Designing a minibinder against a cyanobacterial GUN4-like protein

The target is a GUN4-like domain-containing protein from Cyanophyceae: MLASHQIARDEDEDYTDLKHLLATHQWQAADRATAYLLLQGAQRELEGWLRPEDIARISIHHLTTLDRLWLEFSGDRFGFSVQKQIWHETEENYTQFGDRIGWRQDDSWLNYSDLTFGLQANLGHLPALPLPVPLGKERVFSFVLGKWRIALLSRQDLPHLC

The starting design is an 85-residue minibinder: MTLDEIREEIEELKERLEEGDDVEELIEEAYDLYQEVAKEMEDYGIDEAFADEEEYKKAEKVFEKLWEYAKELAELYEELEELRQ

Structure prediction before any mutation:
């Protein structure tokens, strides 16, 4: 009864590259790696983008592992749980959420390349989870692409920081 | 442009490439079509369809097609760039 769950050994997605990138403060590369790991967790690598229903297929173990890594290497400034706390504080208003975490400026959503990839950024600024759009930049925070982000923040089994 | 018009233009570009048309001209036209597709994707990015699930799902389907077309155009553009060199 008790012994079997203690011996689980081979449950791994490979987080080695992400750990290294976070530990060496390569924030943008870590963000891109995290986005790819989410695509893998949703089994959507071929499609390259996520829908709200795809979020439900990602295991809570995967999400909490990613969150712990971001928390650990950012001194609790970044991570899903930080963002989820802010999501609740902004009363689940996506525009106010974007303003608070610094994804918006002057009433506009920022391009990904204009984000701040450092610890000086707003609380919860990362991970931003850029999903690649062919041939150039895209507004990764747009409302259609924001629906899966809201689904992630709304997962009941994902804890918030406070 | 409509989704059908975009589909037709992509197919025409591919056909002209197979026929050996001018690569520099095809690069310019593929880029111009990509910009039109990207503009359409931005419109769906700010649509208020989030307030109505039925309208969101309609917008999501159109956005999915635009994303597919953008991927096809990116692949075509890469192919044309290789031919230029």
């Amino acid at each position: 009864m008790l012994a079997s769950h203690q011996i689980a050994r081979d449950e791994d997605e490979d987080y080695t590259d992400l750990k290294h990138l976070l530990a060496t403060h390569q924030w943008q590369a870590a963000d891109r790696a995290t986005a790819y790991l989410l695509l893998q967790g949703a089994q959507r690598e071929l499609e390259g983008w996520l829908r709200p229903e795809d979020i439900a297929r990602i295991s809570i173990h995967h999400l909490t592992t990613l969150d712990r890594l971001w928390l650990e290497f950012s001194g609790d400034r970044f991570g899903f749980s930080v963002q989820k706390q802010i999501w609740h504080e902004t009363e689940e208003n996506y525009t106010q959420f974007g303003d608070r975490i610094g994804w918006r400026q002057d009433d506009s959503w920022l391009n990904y390349s204009d984000l701040t990839f450092g610890l000086q950024a707003n609380l919860g600024h990362l991970p931003a989870l850029p999903l690649p759009v062919p041939l150039g930049k895209e507004r990764v925070f747009s409302f259609v692409l924001g629906k899966w982000r809201i689904a992630l923040l709304s997962r009941q089994d994902l804890p918030h920081l406070c | 442009m409509t989704l059908d018009e975009i589909r037709e233009e992509i197919e025409e570009l591919k056909e002209r490439l197979e026929e050996g048309d001018d690569v520099e001209e095809l690069i310019e036209e593929a880029y111009d079509l990509y910009q039109e597709v990207a503009k359409e994707m931005e419109d769906y990015g700010i649509d208020e369809a989030f307030a109505d699930e039925e309208e969101y799902k309609k917008a999501e389907k159109v956005f999915e097609k635009l994303w597919e077309y953008a991927k096809e155009l990116a692949e075509l553009y890469e192919e044309l760039e290789e031919l230029r060199q």

All structures and outcomes here are computed predictions, and none has been measured in the laboratory.

1. The first variant puts G45M and K71I into the starting design, which serves as the template, or best design so far. The modelled interface deteriorates. In the template, G45 grazes target V144, while K71 lies against target P134 and hydrogen-bonds to the backbone of target L46. Isoleucine cannot make that side-chain bond, and methionine needs far more room than glycine. Either could be responsible, since the variant cannot be placed reliably. Both mutations are dropped.

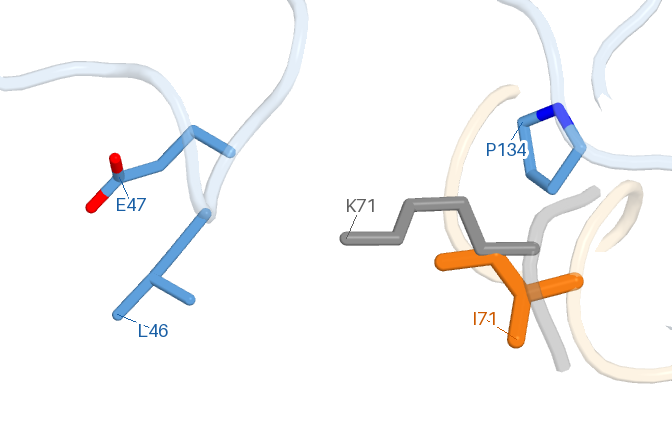
K71I near target L46, E47 and P134, with the old side chain gray, the new one orange and target residues blue. Throughout, dashed lines are the polar contacts of just the one model drawn; the text follows the consensus of the predictions, so the two can differ.

2. With Y34I, E60Y, F63I and W67D, the modelled interaction gets much weaker, and the template stays. Binder Y34 covers target P134 and L135 and hydrogen-bonds to the P134 backbone. Binder E60, F63 and W67 all touch target W49, and W67 also reaches target G48 and P132. Losing broad aromatic rings and putting a charge beside nonpolar surface are both plausible costs, but no dependable pose emerges to separate them.

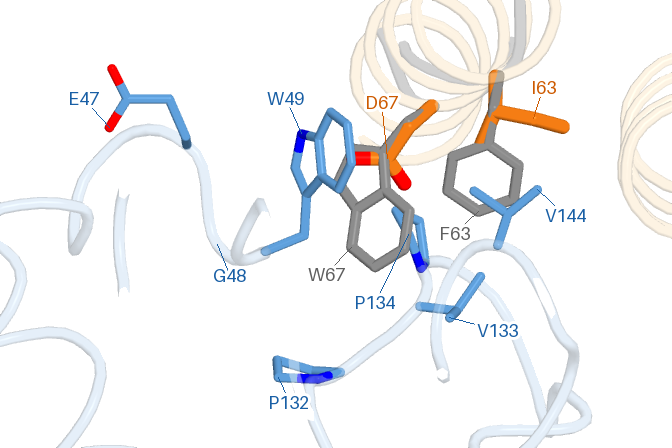
W67D and F63I laid onto the template's pose, near target G48, W49, P132 and V144.

3. Y56E alone makes the modelled interface deteriorate sharply, so tyrosine is retained. Its ring rests against target P52 and K147. Glutamate might in principle pair with the lysine, yet the variant finds no convincing position on the target. The inference is that this site needs the ring's broad surface more than a complementary charge.

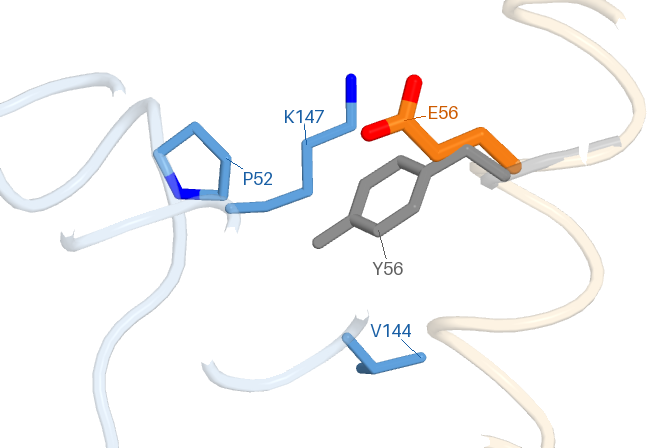
Y56E laid onto the template's pose, beside target P52, V144 and K147.

4. The variant E60N has a much weaker modelled interaction and is discarded. Binder E60 lies along target W49 and R51, close to the like-charged target E53. Asparagine removes that possible repulsion, but it is also shorter and cannot complement the arginine's positive charge. These losses may outweigh the relief, although the new pose is too uncertain to confirm it.

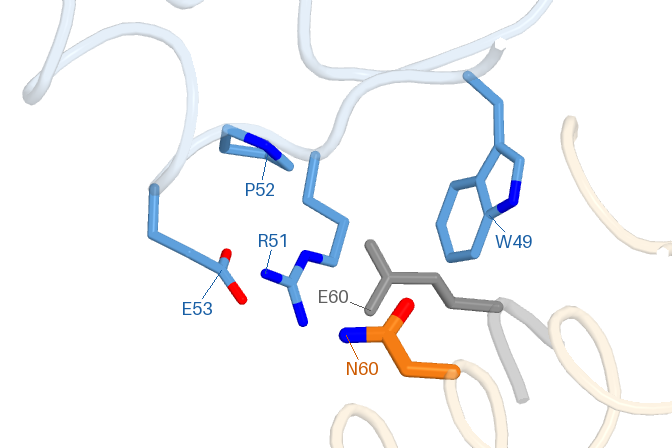
E60N beside target W49, R51, P52 and E53.

5. When Y31K, Y34F, Y44T and F50P are combined, the modelled interface deteriorates, and none is kept. In the template, Y31 has no consistent partner, while Y44 and F50 only brush target V144 and K147, respectively. Phenylalanine at 34 lacks the hydroxyl that bonds to the backbone of target P134, and proline at 50 could distort the end of the binder's second helix. With the variant's placement in doubt, the cause remains open.

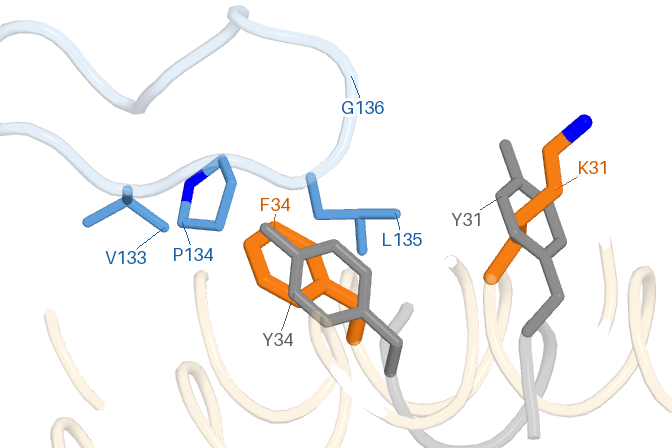
Y34F and Y31K near target V133, P134, L135 and G136.

6. Pairing F50Q with E60D leaves the modelled interaction far weaker, and the template is unchanged. Glutamine replaces a ring that skims target K147. Aspartate preserves the charge at 60 but shortens the side chain that meets target W49 and R51. This echoes E60N and hints that reach matters, though the pose is unreliable and F50Q may contribute.

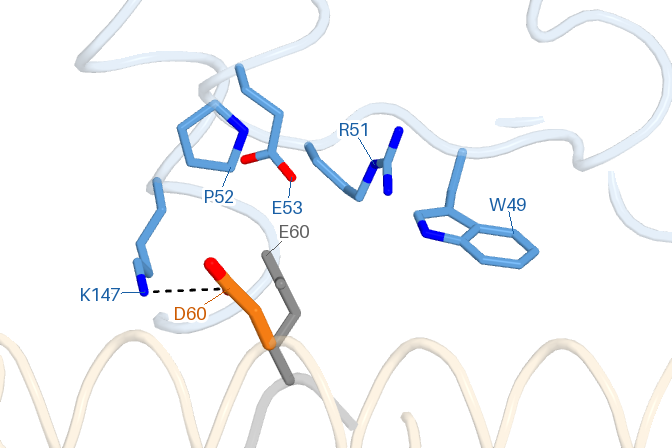
E60D near target W49, R51, E53 and K147.

7. A38L, M41L, E42N and E78N together improve the modelled interface greatly, and this variant becomes the template. None of the old residues held a steady contact. Now the binder shifts its pose: L38 meets target V133 and V140, L41 meets V133, N42 hydrogen-bonds to target S142, and N78 rests against target G136. Binder Y34 also gains both valines and a bond to the V133 backbone. The salt bridge from binder K57 to target E53 is lost, as is the contact of binder A70 with target P134. Leucines suit the nonpolar valines on these target strands, and an amide suits the serine hydroxyl, but the gain belongs to the set as a whole.

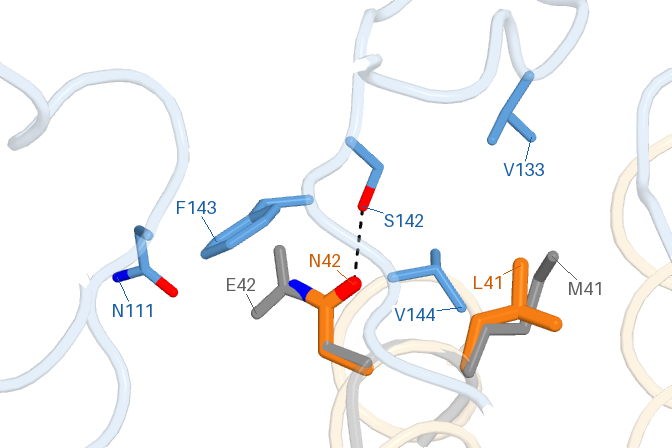
E42N and M41L, with the old binder laid onto the new pose, near target N111, V133, S142 and V144.

8. The mutation I46V weakens the modelled interaction and is not adopted. Binder I46 nestles against target W109 and L145, whereas valine, one carbon shorter, only grazes target W109 and F143. The bond from binder N42 to target S142 and the contact of binder N78 with target G136 also disappear. In this template, the extra carbon may help seat the helix.

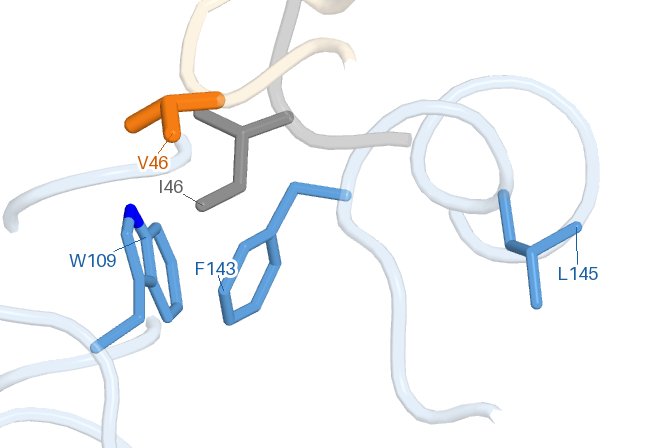
I46V beside target W109, F143 and L145.

9. With E48M and E64R, the modelled interface improves, and both enter the template. Binder E48 touched target K147 and hydrogen-bonded to its backbone; methionine instead lies against target G146, where the lack of a side chain leaves the backbone accessible. Binder R64 touches target W49, as the glutamate did, and arginine is generally a good partner for an aromatic ring. Elsewhere, binder W67 gains target P134, while binder I46 loses target L145. Which mutation helps is unresolved.

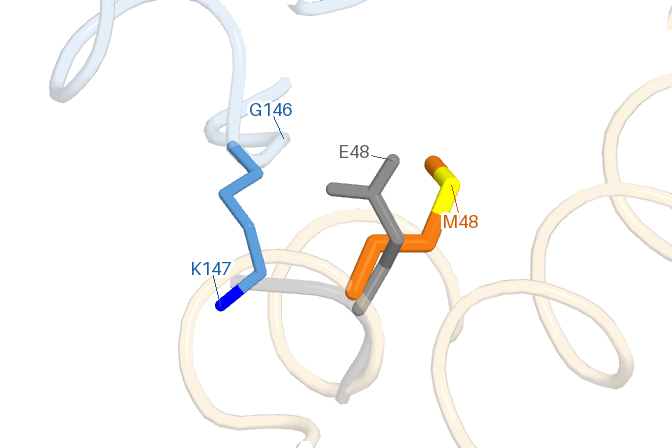
E48M beside target G146 and K147.

10. Introducing L41N, N42D, A49V and F50Y makes the modelled interaction much weaker, so the template stands. N41 loses the leucine's contact with target V133, and D42 loses the hydrogen bond to target S142. Binder V49 still meets target Y94, L145 and G146, but lacks alanine's backbone bond to target K147. Y50 trades contacts with target Y94 and W109 for a hydrogen bond to target T95. Binder Y34 and G45 also lose their bonds to the backbones of target V133 and G146. Despite gains at binder I46 and K71, the second helix appears to fit less closely.

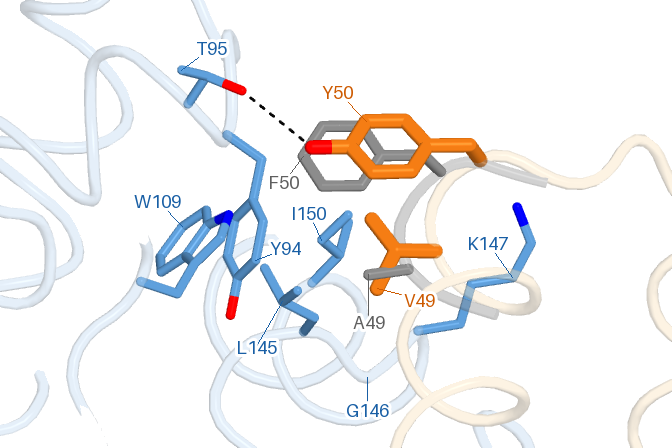
A49V and F50Y among target Y94, T95, W109, L145, G146 and K147.

11. The modelled interface deteriorates severely with I46L, A49Q, A70I and A74L, and all are set aside. Leucine at 46 reshapes the side chain facing target W109, and the other mutations enlarge alanines. Binder A49 sits against target Y94, L145 and G146, and A70 skims target V133 and P134. Binder A74 lies against P134 and L135, close enough for a backbone bond to target G136. Crowding is a reasonable guess, but there is no trustworthy pose in which to check it.

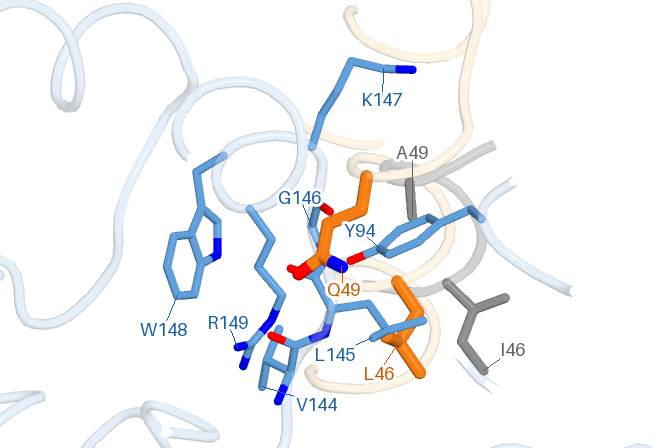
A49Q and I46L laid onto the template's pose, near target Y94, L145, G146 and K147.

12. I46V, now made in the template carrying M48 and R64, leaves the modelled interaction essentially unchanged, and isoleucine stays. Both side chains touch target W109, and a salt bridge appears between binder E82 and target K137. Unlike in variant 8, isoleucine has no contact with target L145 to lose, which may explain the tolerance. A mutation's effect can depend on its background.

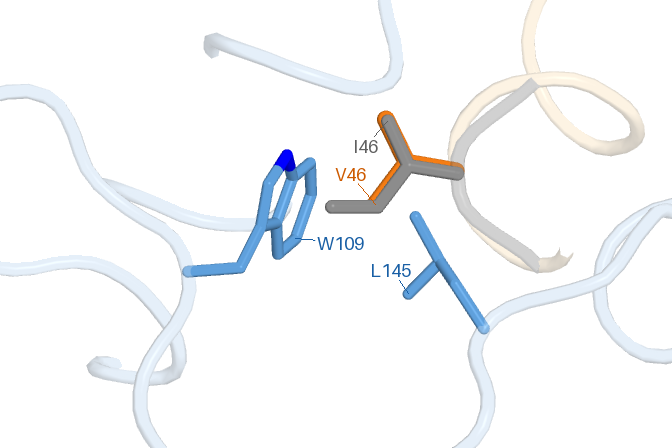
I46V beside target W109 and L145.

13. Under L38A and N78K, the modelled interaction gets far weaker, and neither is carried forward. Alanine cannot reach target V133 and V140 as leucine did. K78 only brushes target G136, whereas asparagine met both G136 and K137, and it brings a positive charge toward that target lysine. Binder A74 also loses its backbone bond to G136. The result supports positions 38 and 78 as a pair without ranking them.

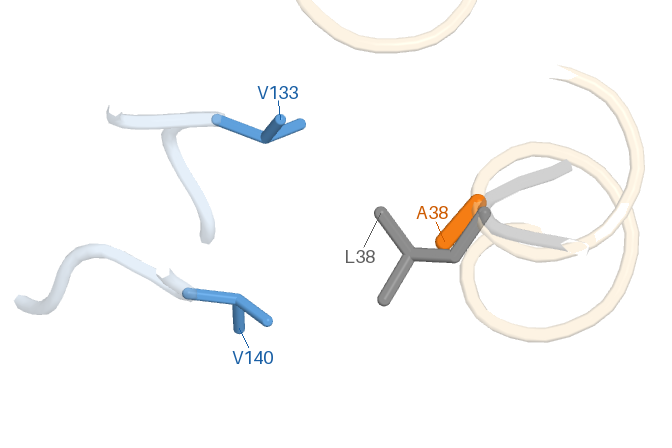
L38A facing target V133 and V140.

14. E60D on its own causes the modelled interface to deteriorate, so glutamate remains. Aspartate keeps no steady hold on target W49 or R51. Binder Y56 also loses target P52, and binder A49 loses target G146, although binder M48 gains a backbone bond to target K147. Since both aspartate and asparagine fall short, charge alone seems insufficient at 60, and glutamate's length probably matters.

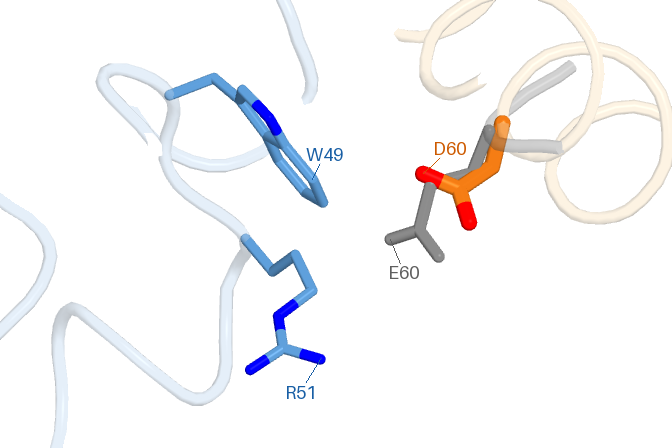
E60D facing target W49 and R51.

15. With A74S, the modelled interaction gets stronger, and the variant becomes the template. Serine keeps alanine's contacts with target P134 and L135 and its backbone bond to target G136. Its hydroxyl adds hydrogen bonds to the backbones of L135 and G136. A small polar group probably suits this close approach because it satisfies the target's backbone while adding little bulk.

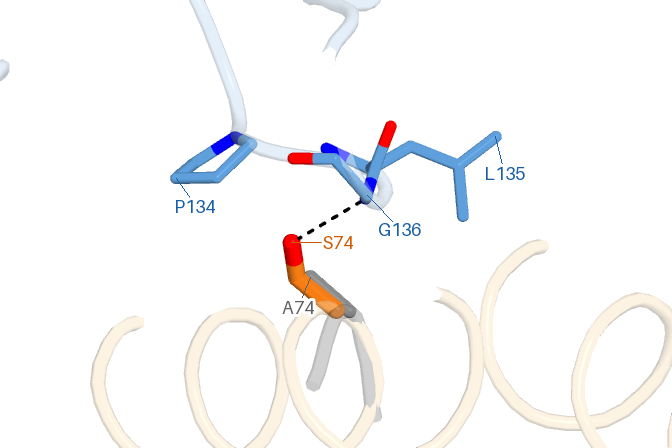
A74S beside target P134, L135 and G136.

The best design carries A38L, M41L, E42N, E48M, E64R, A74S and E78N, and its modelled interface is confidently placed and greatly improved over the start: MTLDEIREEIEELKERLEEGDDVEELIEEAYDLYQEVLKELNDYGIDMAFADEEEYKKAEKVFRKLWEYAKELSELYNELEELRQ

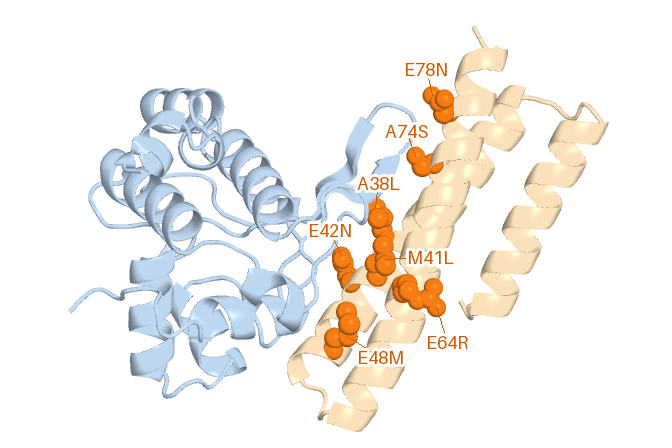
The final complex, with the target pale blue, the binder pale orange and side chains that differ from the start as orange spheres.

The predictions favor a binder that covers the target's nonpolar strands and hydrogen-bonds to their backbone and adjoining loops. Around target V133, P134, L135 and V140, that means binder Y34, leucines at 38 and 41, and a small hydrogen-bonding serine at 74. Neutral amides at binder 42 and 78 suit target S142 and G136. Near target L145 and G146, the favored arrangement keeps binder G45 and A49 small, with M48 alongside, while binder F50 and a branched nonpolar residue at 46 meet target W109. Target W49 is surrounded by binder F63, W67, R64 and the full-length E60, and target P52 and K147 call for the ring of binder Y56.

The clearest changes to avoid are glutamate at binder 56 and a shorter side chain at 60. The predictions also disfavor stripping the aromatic rings or leucines, placing aspartate at 42 or lysine at 78, and adding bulk at 45, 49, 70 or 74, though that evidence comes from combined mutations and is less certain for any one position.